Editing a minibinder against a CheW-like protein

The starting design is a minibinder with three strands and a helix, which sits against both a strand edge and a helix of its target. That target is a CheW-like domain-containing protein from Pseudomonadota, possibly just one domain of it. All structures and outcomes here come from computed models assessed at the interface, not from measurement.

Target sequence: MNGHTLPLAQRAAELRHDFDRSFAEPPRSVQAASLDLLAIRLGGEPYALHLTTVSGLFAGKKFTRLPRDAPEFLGIAGFRGSVLPVYDLRVLLGCTADAAPRWLVVTASVAVGLAFDGFDGHLRLPQEGIAQQDRSCSERPHVRELARVACAGTPSQGGPLRPIVDVASILMTIRHFARQNVTAQQQE

Starting design: MKSYKIFYIEDDDDPDVFTRTLILEYTKDGGVRTHEYTISAKRKSDADILLDDLVEHIRRLIRRQ

The binder's first strand pairs with the target through backbone hydrogen bonds to S55, L57 and A59. Its other strands and its helix gather around the target helix bearing L8, L15, F19 and F23. Each step edits the binder and is compared with the current lead, the best design so far, which is initially the starting design.

1. What does I6Q do to a first-strand residue that only grazes target S55? The predicted effect is strongly negative. The glutamine still just brushes S55, but neighboring binder F7 loses target L38 and L57, while binder H35 gains contacts on the target helix. Isoleucine favors strands, so it may help hold this one in position despite touching so little.

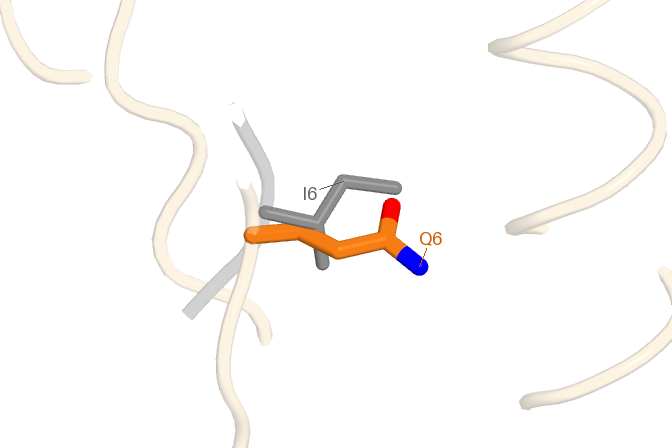
I6Q is shown with the old side chain gray and the new one orange; target residues, blue in the close-ups, are too distant to be drawn here. Only one of the repeated predictions is pictured each time, with dashes for its possible hydrogen bonds; some don't hold up in repeat predictions, and the text doesn't count them.

2. Binder Y8, in the same strand, makes backbone hydrogen bonds to target S55 and L57 and leans against R80. How does Y8F fare? It comes out behind in the prediction. Phenylalanine keeps the L57 bond but loses the S55 bond and the R80 contact. Those losses need not be the cause; a ring without its hydroxyl may simply suit this spot poorly.

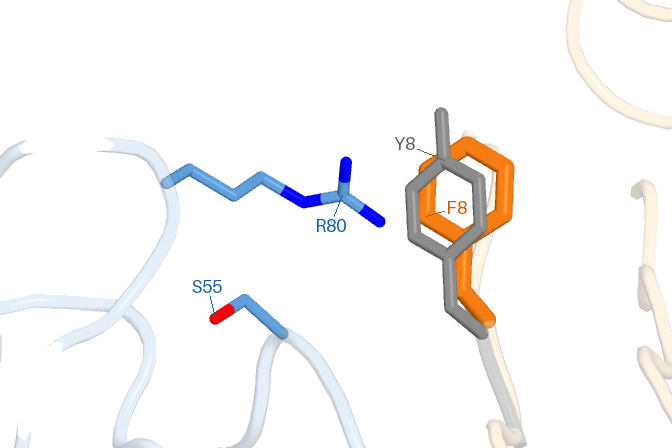
Y8F is shown with target S55 and R80.

3. On the third strand, binder I39 rests against target L15. What comes of I39F? The edit is predicted to be helpful and enters the current lead. F39 also meets L15, and its broader ring probably covers that nonpolar side chain more fully. Other contacts shift too: binder H35 gains target F19 and S22, while binder K28 lets go of F23.

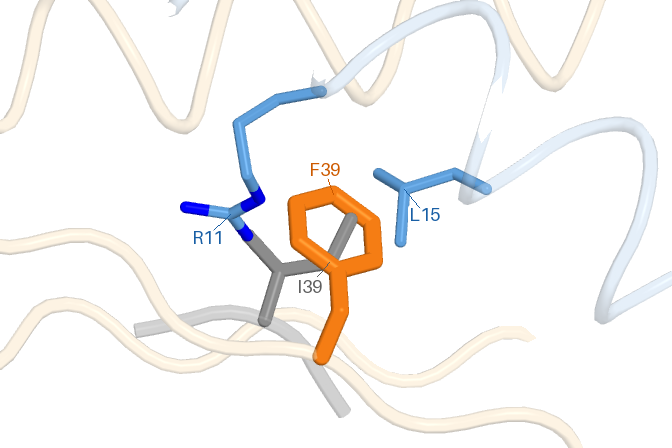
I39F is shown with target R11 and L15.

4. Just past the first strand, binder loop residue D12 bonds to target A59 through the backbone. What happens with D12L? It falls far behind in the prediction. Leucine preserves the bond and adds contact with target K61, so the local contacts do not explain the drop. Aspartate often stabilizes turns, and the loop may depend on that.

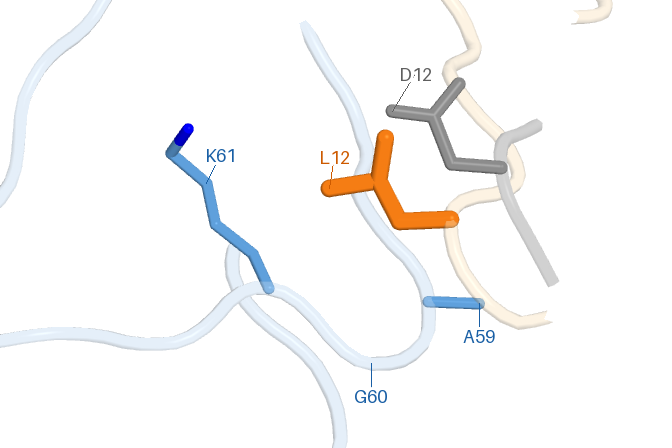
D12L is shown with target A59, G60 and K61.

5. Next in the loop, binder D13 touches target A59 and forms a salt bridge with R102. How does D13L compare? The two are about level by the score, and the current lead stays. Leucine lies against target A59, G60 and R102. The added surface contact may offset the lost charge pair.

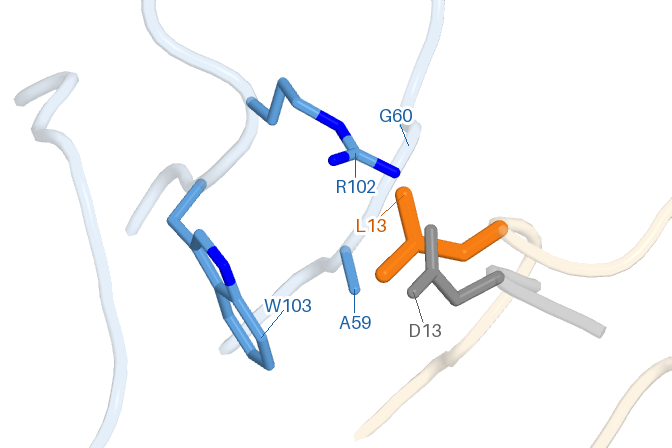
D13L is shown with target A59, G60, R102 and W103.

6. Binder F7, on the first strand, nestles among target L38, L51, V54, S55, G56 and L57. What is the effect of F7M? It is predicted to be harmless but no gain, so F7 remains. Methionine loses L38 and L57 and keeps the rest. A flexible nonpolar chain apparently fills enough of this hydrophobic patch.

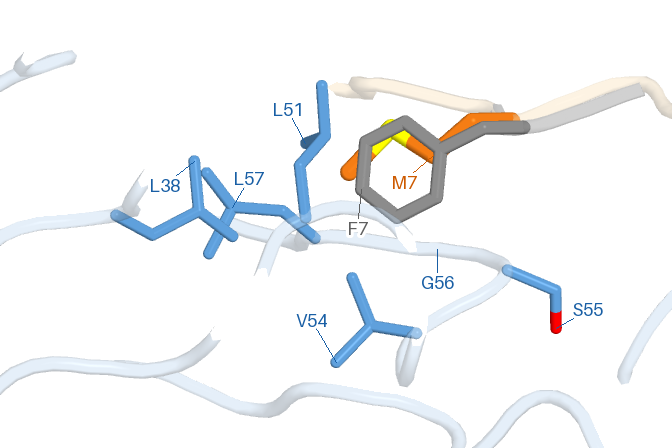
F7M is shown with target L38, L51, V54, S55, G56 and L57.

7. In the current lead, binder Y8 bonds to the backbone of target S55 and L57 and contacts F79 and R80. What does Y8I bring? The predicted effect is positive, and the edit joins I39F in the current lead. I8 retains only the L57 bond, much as phenylalanine did, so its own contacts cannot explain the gain. However, binder I9 now reaches target F119, and binder I23 meets H122. A side chain branched near the backbone favors strands and may seat the sheet better.

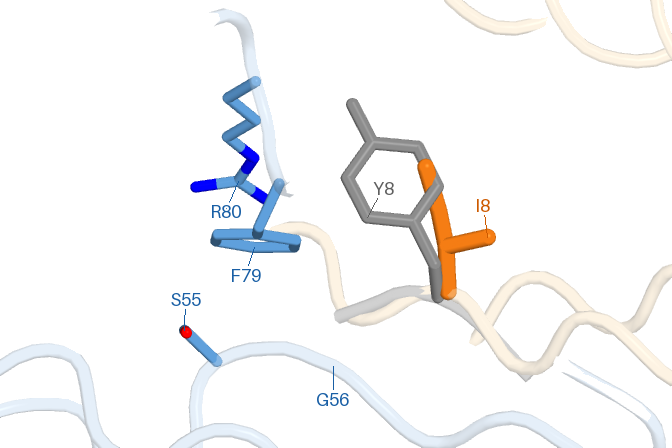
Y8I is shown with target S55, G56, F79 and R80.

8. Binder I9, next along the strand, sits against target L57 and F119. How does I9V do? The edit is inferior by the score. Valine keeps L57 but no longer reaches F119. It is equally suited to a strand but one carbon smaller, which suggests that filling this nonpolar space matters.

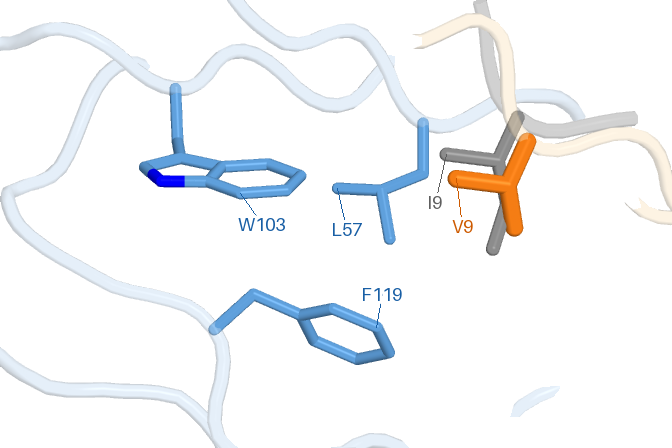
I9V is shown with target L57, W103 and F119.

9. On the second strand, binder E25 lies near target D36, another negative charge. What follows from E25R? The predicted effect is roughly neutral, and the edit is not kept. Arginine forms a salt bridge with D36 and a hydrogen bond to the backbone of target S34. Meanwhile, binder K28 and D29 lose target F23 and P27, respectively, which may cancel the benefit.

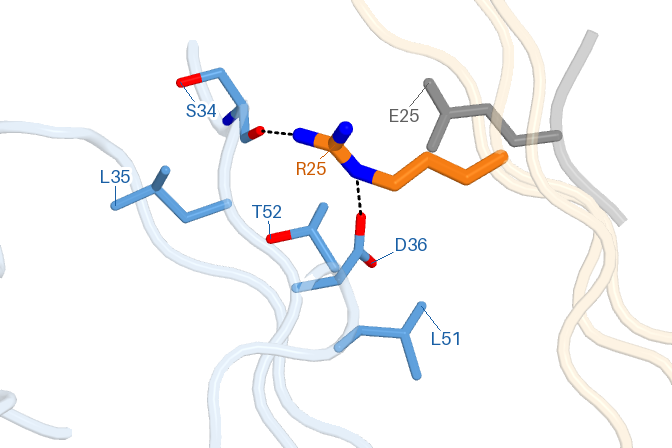
E25R is shown with target S34, L35, D36, L51 and T52.

10. Late in the binder's helix, I62 makes only glancing contact with target F19 and F23. What does I62P do? It is predicted to be harmful. Proline has no lasting contact with the target, and binder K28 and D29 again lose their partners. Lacking a backbone NH to donate a hydrogen bond, proline probably disturbs the end of the helix.

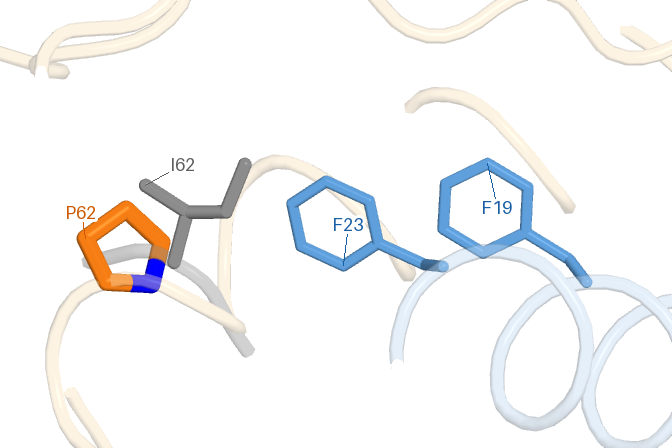
I62P is shown with target F19 and F23.

11. A turn earlier in that helix, binder I58 touches target F19. Does I58M change anything? The prediction is essentially a tie, leaving the current lead in place. Methionine meets F19 as well, and either nonpolar chain seems adequate against this ring.

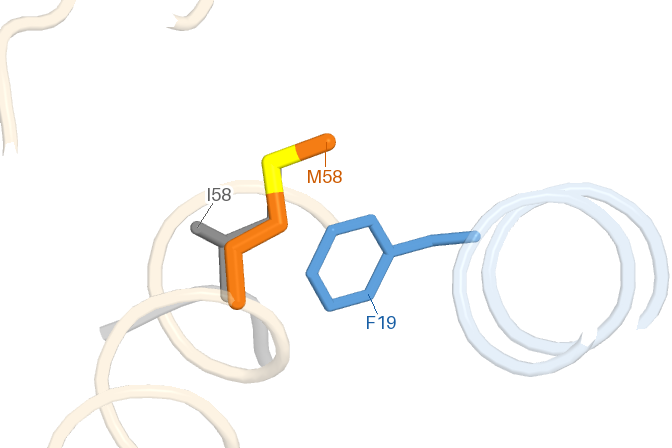
I58M is shown with target F19.

12. Back on the first strand, binder I9 still contacts target L57 and F119. Where does I9T land? It is far inferior by the score. Like valine, threonine holds L57 and misses F119, and binder R33 also loses its bonds to the backbone of target S22 and F23. Threonine is about valine's size, so the steeper drop plausibly reflects a polar hydroxyl in a hydrophobic site.

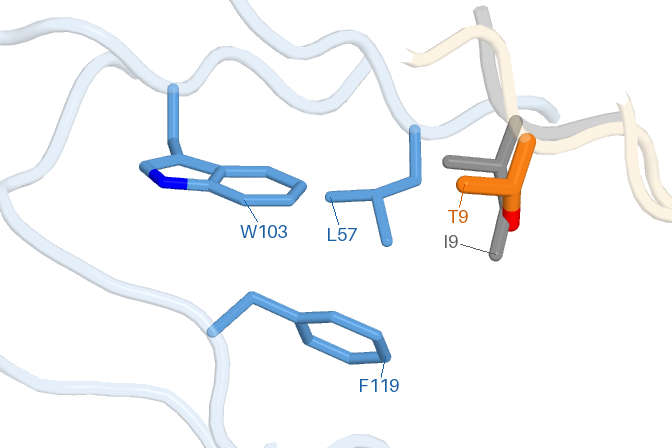
I9T is shown with target L57, W103 and F119.

13. In the loop after the second strand, binder D29 rests on target P27. What results from D29N? The predicted effect is negative. Asparagine has no stable target contact, and adjacent binder K28 loses its hold on target F23. As the side chains are similar in shape, aspartate's charge or hydrogen-bonding pattern may help position this loop.

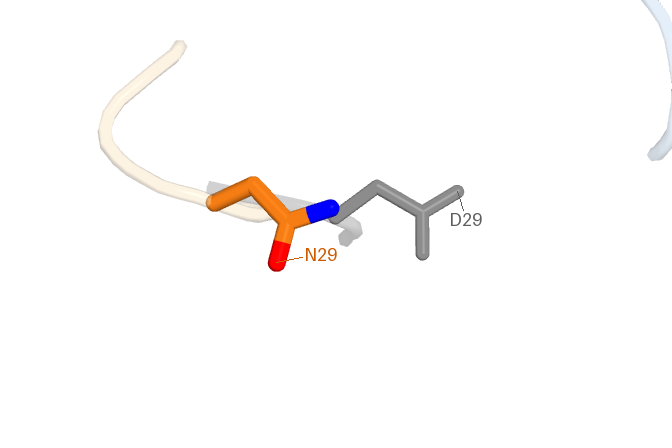
D29N is shown with the old binder laid onto the new pose and no target residue near enough to draw.

14. Midway along the binder's helix, L54 contacts target L15. How does L54F turn out? It is predicted to be harmless, without an advantage, and is not carried forward. The ring reaches both L15 and F19 of the target, while binder D53 loses target A12. The site seems to accommodate phenylalanine, though leucine already does the job.

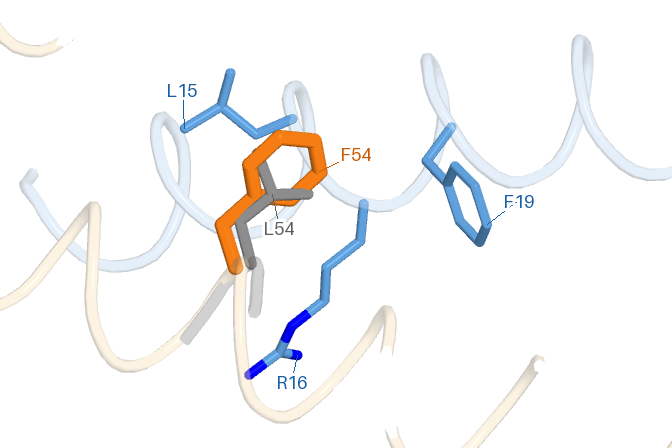
L54F is shown with target L15, R16 and F19.

15. What about L54W, replacing the same leucine beside target L15? This design comes out behind in the prediction. Tryptophan contacts only L15, while binder R33 and H35 lose target S22 and binder Y37 trades target D18 for a hydrogen bond to S22. The double ring is probably too bulky and nudges the neighboring strand.

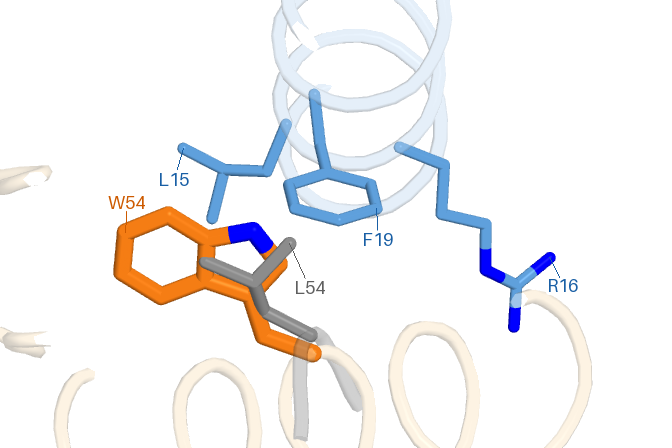
L54W is shown with target L15, R16 and F19.

16. Binder Y37, on the third strand, lies against target D18 and F19. What difference does Y37F make? Very little by the score, so Y37 stays. Phenylalanine keeps both contacts and adds target L15. The ring appears to do the work here, with the hydroxyl dispensable.

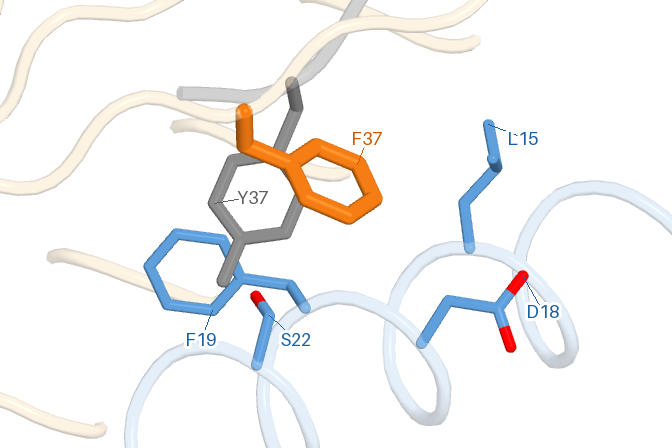
Y37F is shown with target L15, D18, F19 and S22.

17. In the binder's helix, H57 touches target R16 and hydrogen-bonds to D20. How does H57W perform? The edit is predicted to be harmful. Tryptophan keeps both interactions and adds packing against D20, but binder R60 now lies close to target R16, and binder D53 loses target A12. Repulsion between the arginines, or the extra bulk in a polar spot, may be the cost.

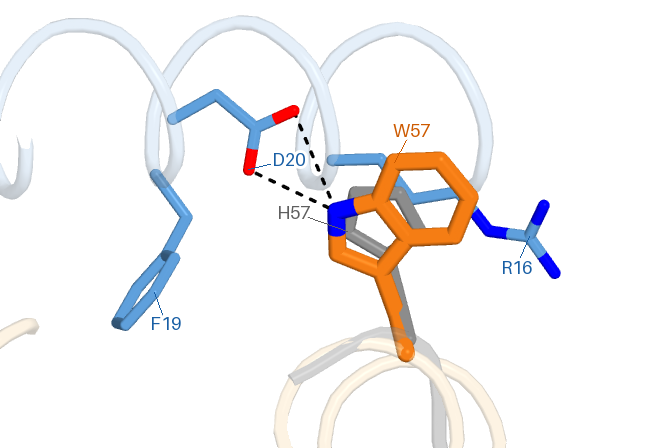
H57W is shown with target R16, F19 and D20.

The best design overall is that of step 7, carrying I39F and Y8I. It comes out ahead of the start in the prediction, and its interface is modelled with confidence.

Final design: MKSYKIFIIEDDDDPDVFTRTLILEYTKDGGVRTHEYTFSAKRKSDADILLDDLVEHIRRLIRRQ

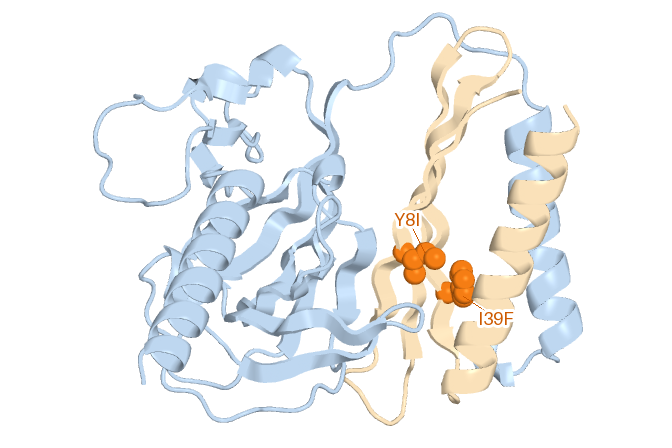
The whole final complex shows the target in pale blue and the binder in pale orange, with side chains that differ from the start as orange spheres.

What does this target want from a binder? Along its strand edge, the predictions favor a well-formed partner strand, with binder positions 8, 10 and 12 making backbone bonds to target L57 and A59. They favor isoleucine at 6 and 8, a sizable nonpolar residue such as phenylalanine or methionine at 7, and isoleucine at 9, long enough to reach target F119.

Around the target helix, the predictions favor nonpolar cover for L15 and F19: phenylalanine at binder position 39, tyrosine or phenylalanine at 37, leucine or phenylalanine at 54, and isoleucine or methionine at 58. Binder Y26, K28 and L61 meet target F23 and L50 lies across L8 to L15, though these positions are untested. Histidine is preferred to tryptophan at 57, beside target R16 and D20, and the loop aspartates at 12 and 29 are worth keeping.

The predictions argue against polar replacements at 6 and 9, a shorter side chain at 9, phenylalanine at 8, leucine at 12, tryptophan at 54 or 57, and proline at 62. Salt bridges from 13 and 25 appear optional, and extra contacts alone do not reliably improve predicted binding.